# Substitutions in a minibinder against an AbrB/MazE/SpoVT family protein

The target was an AbrB/MazE/SpoVT family DNA-binding domain-containing protein from Cyanophyceae.

Target sequence: MHQKEDSSCFYVRVPARVLGCLRGGEITIILFPGHGLVLTEPIQTYFIPENLRMPNSEFDVLFKHPGREMIRVLRHDEFCPEIDASNE

Starting minibinder: SEPEEFFRSSGSERMRRAFEYVDRLLAENPGFKPEEEVVVVLLDPNGNIAVFIMPKKYELGVREDDDGNIVYYVLDENGNIVRVVKFPPPQ

Co-folded model of the target and the binder:
Amino acid sequence: MHQKEDSSCFYVRVPARVLGCLRGGEITIILFPGHGLVLTEPIQTYFIPENLRMPNSEFDVLFKHPGREMIRVLRHDEFCPEIDASNE
Amino acid sequence: SEPEEFFRSSGSERMRRAFEYVDRLLAENPGFKPEEEVVVVLLDPNGNIAVFIMPKKYELGVREDDDGNIVYYVLDENGNIVRVVKFPPPQ
Repeated sequence: MHQKEDSSCFYVRVPARVLGCLRGGEITIILFPGHGLVLTEPIQTYFIPENLRMPNSEFDVLFKHPGREMIRVLRHDEFCPEIDASNE
Repeated sequence: SEPEEFFRSSGSERMRRAFEYVDRLLAENPGFKPEEEVVVVLLDPNGNIAVFIMPKKYELGVREDDDGNIVYYVLDENGNIVRVVKFPPPQ
């Protein structure tokens, strides 16, 4: 079953970088959606693999629309079945 | 652009308000140059929002102060703090 079936659901891969840790089990990341925009967002620490939690660690975040649901962290070179496999 | 359109269309009330602030900021700054500058959207765990423009070459940082406030700071090329934005402690 492909995640990109036309059911009003699609995925977006957005570059991100860790800015810093907050008390209460959250990490602030900066998101780079493009076109001169950057966003910061506090997220639960467990969402980010332990080896990527240091300030300035870089990765991608996979989002699902609708709902702006964060699915998981991807390394920049990681194959993403939700996006890449559906093109086959 | 697809990623920007995704965030604009996410549907959350907080994100909708954030993009209203972005649109107002850009209307007030018609000289905005996306190749050299960025619009920064700061969100905190309580749903507070701040938006501003900075050069791409500046850096953004975040920390908690002794009172639990969430403090964002902008550093210029030389490491000088040129902007500080403080949000109240998380609930």

All structures and outcomes below were predicted by computation, and none was measured.

## G68K/Y72R

In the binder's fourth strand, G68 grazed target R23, while Y72 packed against target T28 and T40 and hydrogen-bonded to T40. The mutant was far inferior by the score to the starting design, which remained the current lead. K68 found no stable contact, and R72 only brushed T40. Losing the aromatic ring was a plausible cause, although the glycine substitution could also have contributed.

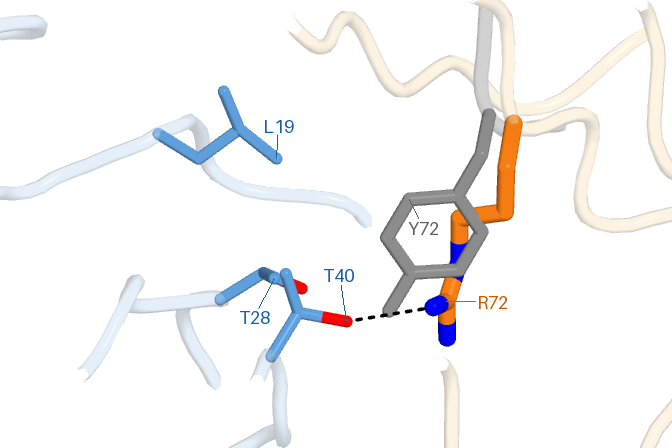
Y72R near target L19, T28 and T40, with the old side chain gray, the new one orange and target residues blue. Throughout, dashed lines are the polar contacts of just the one model drawn; the description keeps to bonds found in a majority of the models.

## E4D/E64K

E4, in the first helix, lay against target H35. E64, in the third strand, contacted target L22 and R23, forming a salt bridge and a backbone hydrogen bond with the arginine. By the score, this pair was inferior to the current lead. D4 still touched H35, but K64 kept only the hydrogen bond. A positive charge beside R23 was probably unfavorable.

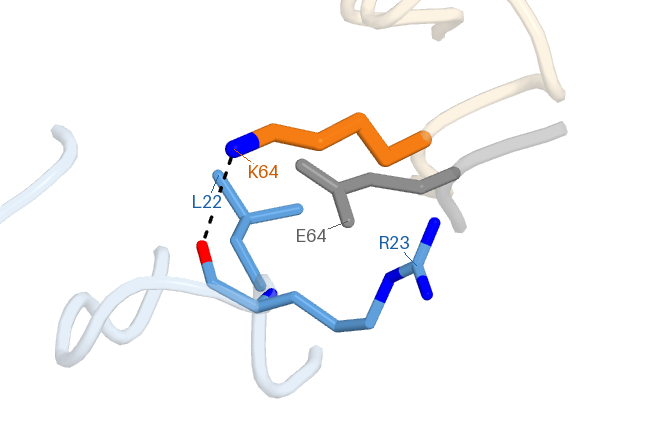
E64K beside target L22 and R23.

## L42M/L43V

Both leucines lay in the first strand, where L42 packed on target T40 and L43 made a backbone hydrogen bond to it. The score was essentially unchanged, and the current lead was kept. M42 preserved the packing, as suits a flexible hydrophobic side chain. V43 only skimmed target T40 and P42, and binder Y72 lost its hydrogen bond while gaining contact with target L19.

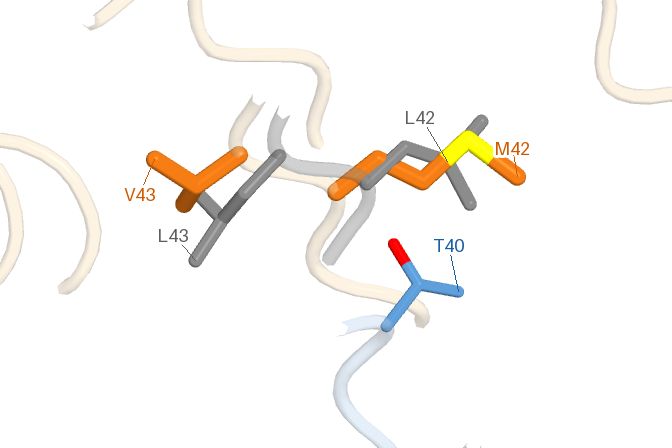
L42M and L43V next to target T40.

## L42R/L60M

L42 rested on target T40, and L60, in the third strand, on target L19. This mutant proved far inferior by the score. No reliable binding pose emerged, so its contacts could not be read. A long, charged arginine may have fitted poorly between the paired strands, but its effect was not separated from that of M60.

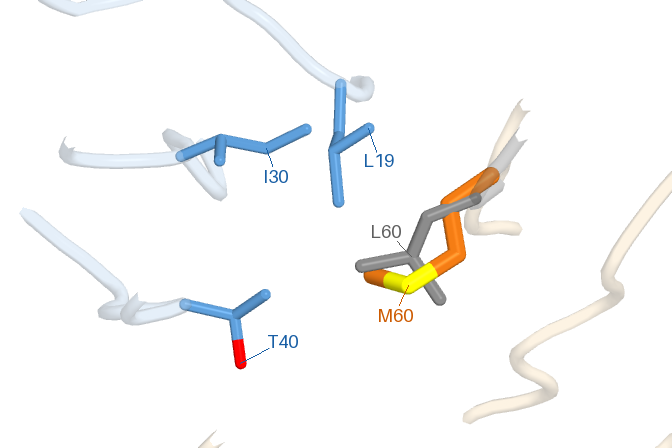
L60M with target L19, I30 and T40.

## F32P/L60A

The loop residue F32 lightly touched target G36, and L60 covered target L19. The mutant scored level with the current lead and was not retained. P32 had no persistent contact, A60 just reached target L19 and I30, and binder F6 and S9 gained hydrogen bonds to target H65. A large side chain at position 60 thus appeared dispensable.

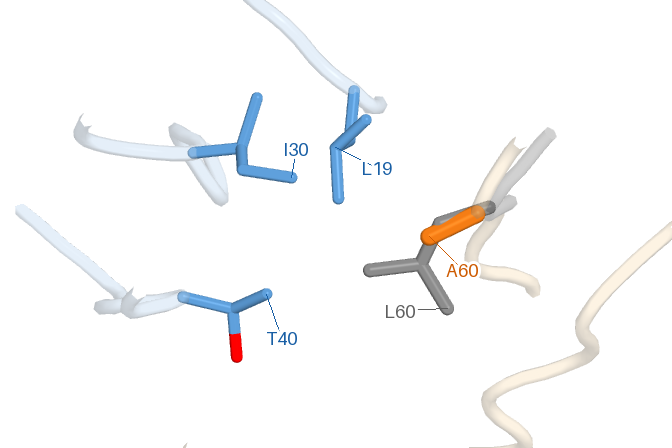
L60A near target L19, I30 and T40.

## E4D/L43F

E4 contacted target H35, and L43 bonded through its backbone to target T40. Substituting both made little difference to the score, so the current lead stood. D4 lost steady contact, while F43 kept the hydrogen bond, which needs no particular side chain. The tolerance of E4D here pointed to E64K as the likelier liability in the earlier pair.

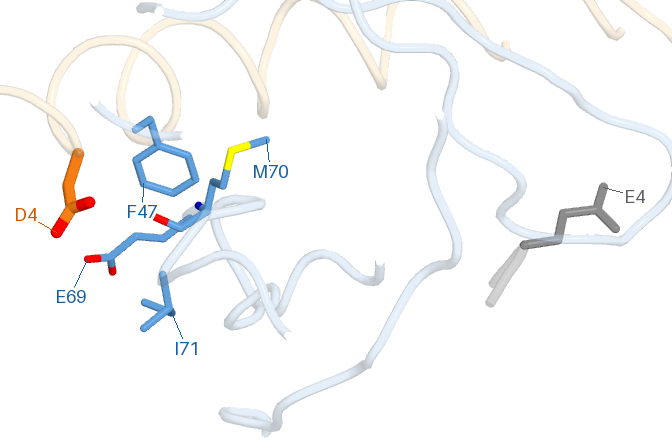
E4D, with the old binder overlaid on the new pose and target F47, E69, M70 and I71 drawn.

## E37P

E37, in the first strand, made marginal contact with target G36. The proline mutant was inferior by the score. P37 had no stable contact, and binder D65 lost its backbone hydrogen bond to target R23. These small changes did not readily explain the result, though proline, lacking an amide hydrogen, may have distorted the strand that pairs with the target.

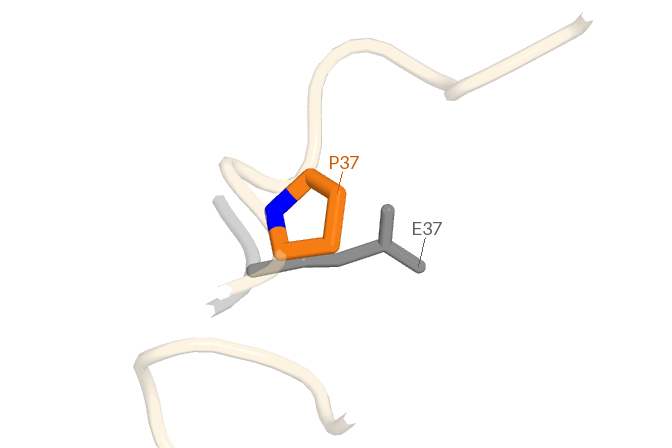
E37P, with no target residue close enough to be drawn.

## E64D

E64 packed against target L22 and R23, with a salt bridge to R23 and a hydrogen bond to its backbone. Aspartate was superior by the score, and this mutant became the current lead. D64 kept the packing and hydrogen bond, although the salt bridge was not evident in this model. No new contact explained the gain, but a shorter acid may have fitted with less loss of flexibility.

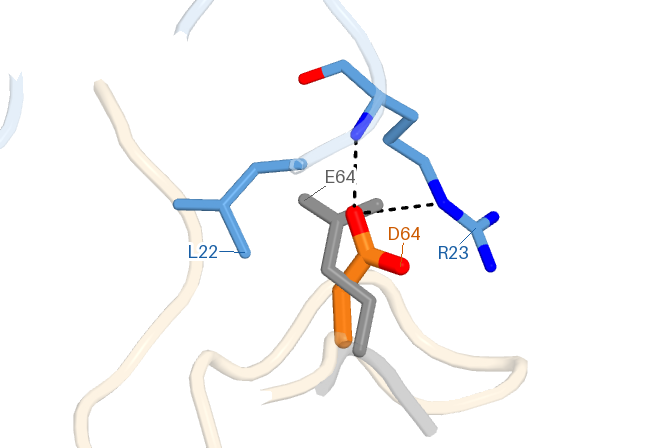
E64D beside target L22 and R23.

## L42I/L60K

L42 and L60 packed on target T40 and L19, respectively. Against the current lead, the mutant was far inferior by the score. I42 scarcely reached T40, K60 lay against target I30, and binder L43 and Y72 both lost their hydrogen bonds to T40. Since alanine had been tolerated at 60, the likely problem was charge on a hydrophobic patch, branching near the backbone at 42, or both.

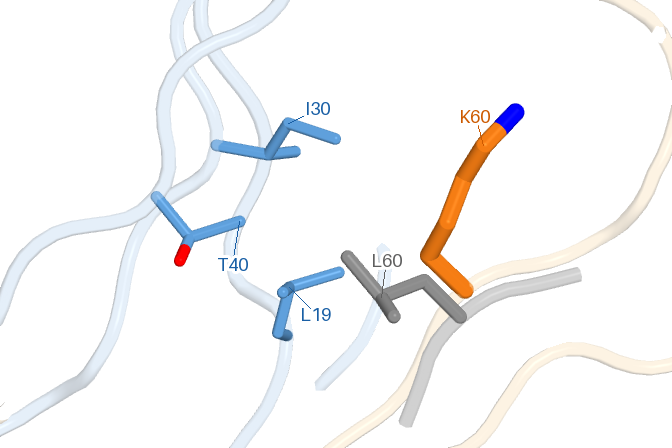
L60K among target L19, I30 and T40.

## S1T/V62H

The N-terminal S1 had no steady contact in the current lead, whereas V62, in the third strand, sat on target L19, G20 and T28. The score placed this mutant as far inferior. Yet contacts were added: T1 touched target F10, and H62 also reached target L22 and hydrogen-bonded to T28. The bulkier, polar ring may have crowded a site suited to valine, although it was not tested alone.

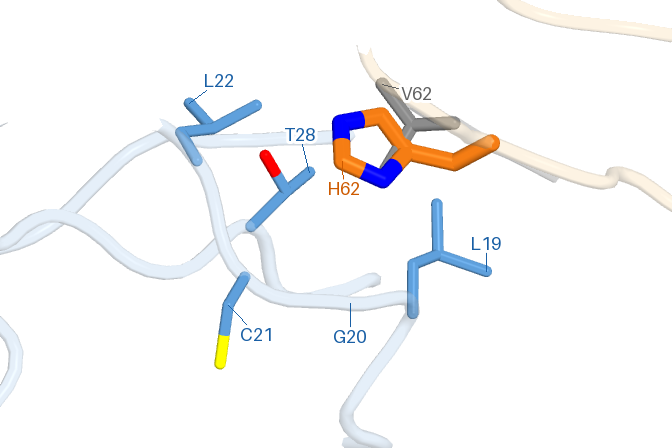
V62H against target L19, G20, C21, L22 and T28.

## P3V/S9L

In the first helix, P3 packed on target V12 and P33, and S9 made no lasting contact. The mutant was superior by the score, and both substitutions were carried forward. V3 only grazed target H35, but L9 packed on target F10. Binder F6 moved from target F10 and V12 to P33 and L37, and binder F7 also reached L37. The helix seemed to have found a better hydrophobic fit, for which neither substitution could be credited alone.

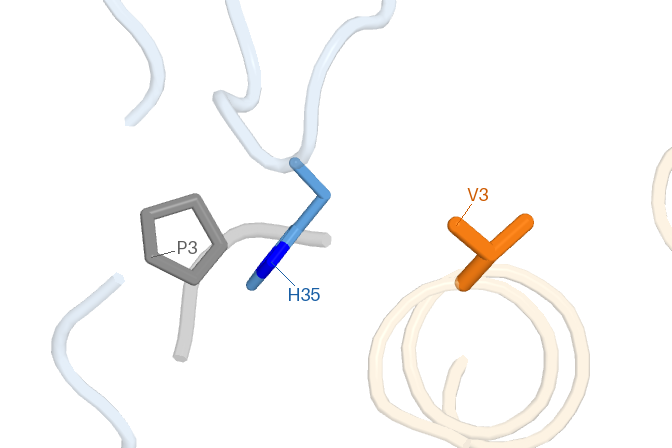
P3V near target H35, with the old binder overlaid on the new pose.

## L9M/V74A

L9 leaned on target F10, while V74, in the fourth strand, had no stable target contact. Superior by the score, this mutant replaced the current lead. M9 retained F10 and added target H65, and A74 remained out of contact. Methionine's longer reach offered a likely explanation, though an indirect effect of A74 was not excluded.

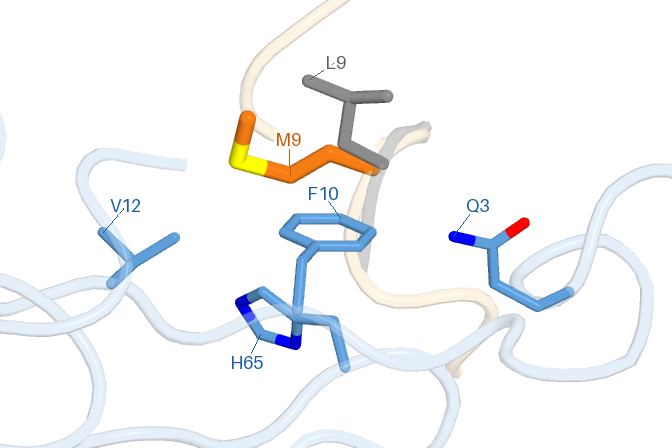
L9M with target Q3, F10, V12 and H65.

## G61M

G61, in the third strand, was in slight contact with target L19. The mutant was comparable by the score and was not adopted. M61 touched L19 no more than glycine had. Because strand side chains alternate sides, it probably pointed away from the surface engaged by binder L60 and V62.

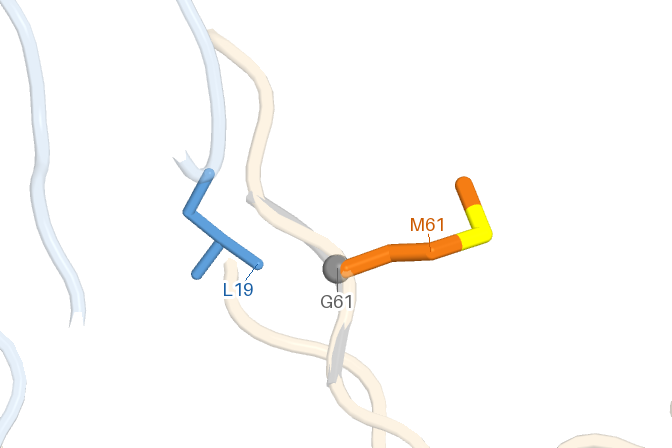
G61M near target L19.

## F32I/E59L

F32 brushed target G36, and E59, in the third strand, only just reached target R17. The score hardly moved, leaving the current lead in place. Neither I32 nor L59 held a steady contact, suggesting that both positions were peripheral.

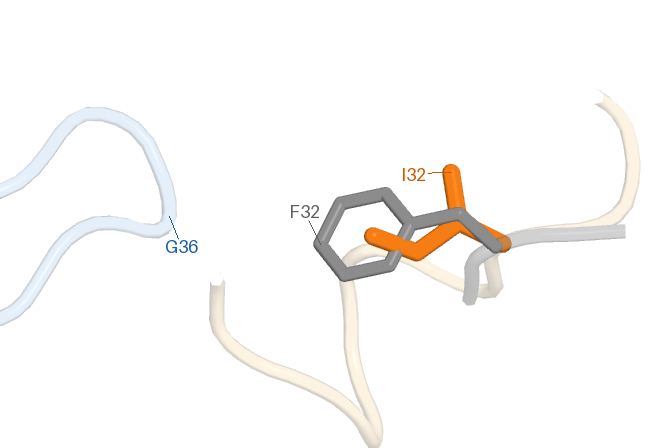
F32I near target G36.

## S10M/V39T

S10, in the loop after the first helix, contacted target H65 and R68 and formed a backbone hydrogen bond with target G67. V39, in the first strand, bonded to the backbone of target G36 and V38 and packed on target L37. This combination was far inferior by the score. M10 kept only R68, and binder E2 and F6 lost target H35 and L37, respectively. T39 preserved its contacts but placed a hydroxyl beside a leucine. Either the displaced loop or the added polarity could have been responsible.

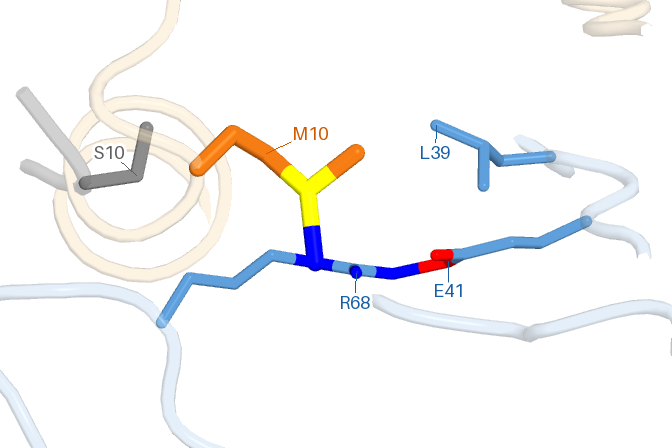
S10M with target L39, E41 and R68, the old binder overlaid on the new pose.

## M15R/D65E

M15, in the second helix, packed on target L39 and R68, and D65, in the third strand, made a backbone hydrogen bond to target R23. The result was far inferior by the score, and the current lead was kept. E65 retained its bond, and R15 gained a salt bridge to target E41 and a hydrogen bond to the R68 backbone. However, R15 left L39, binder S10 lost target H65 and G67, and binder S12 lost R68. The polar gains probably failed to offset the lost packing and loop contacts.

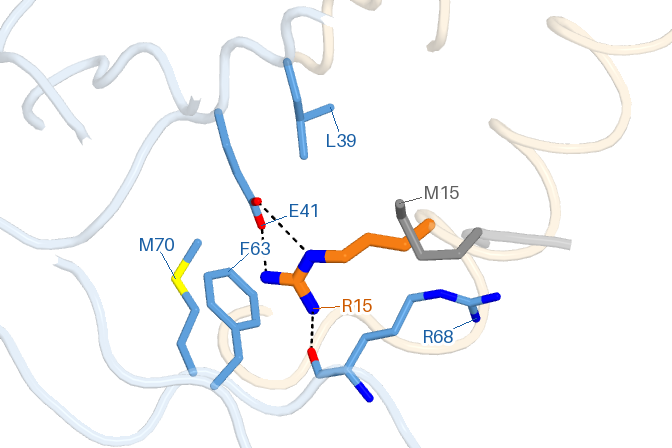
M15R among target L39, E41, F63, R68 and M70.

## Final design and target preferences

The best design carried P3V/S9M/E64D/V74A. It was far superior to the start by the score, and its interface was predicted with confidence.

Final sequence: SEVEEFFRMSGSERMRRAFEYVDRLLAENPGFKPEEEVVVVLLDPNGNIAVFIMPKKYELGVRDDDDGNIVYYALDENGNIVRVVKFPPPQ

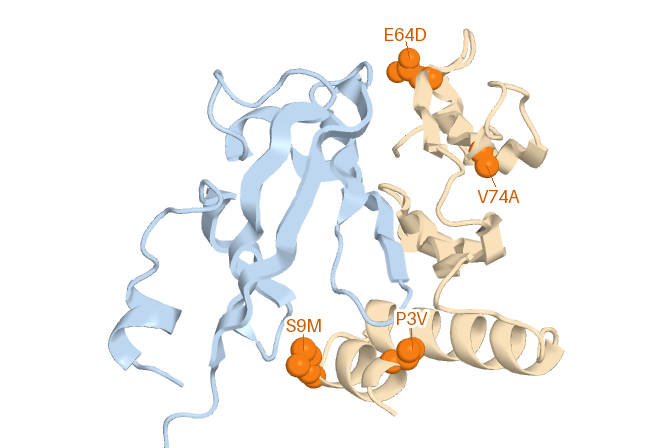
The final complex, with the target pale blue, the binder pale orange and side chains that differ from the start as orange spheres.

The predictions favored backbone pairing of binder V39, V41 and L43 with target G36, V38 and T40, with leucine or methionine at binder position 42. Beside this pairing, the preferred binder residues were a compact hydrophobic V62 on target L19 and T28, an aromatic Y72 over T28 and T40, and a short acid at 64, which formed a salt bridge with target R23 in the final model.

On the helical side, the models favored hydrophobic binder residues: V3, F6 and F7 around target L37, M9 against target F10 and H65, and M15 on target L39. A small S10 accompanied the backbone bond to target G67.

The predictions disfavored proline at binder position 37 and, in paired substitutions, positive charge at 15, 42, 60, 64, 68 or 72, isoleucine at 42, histidine at 62, and S10M/V39T. Extra hydrogen bonds or salt bridges did not by themselves ensure better predicted binding.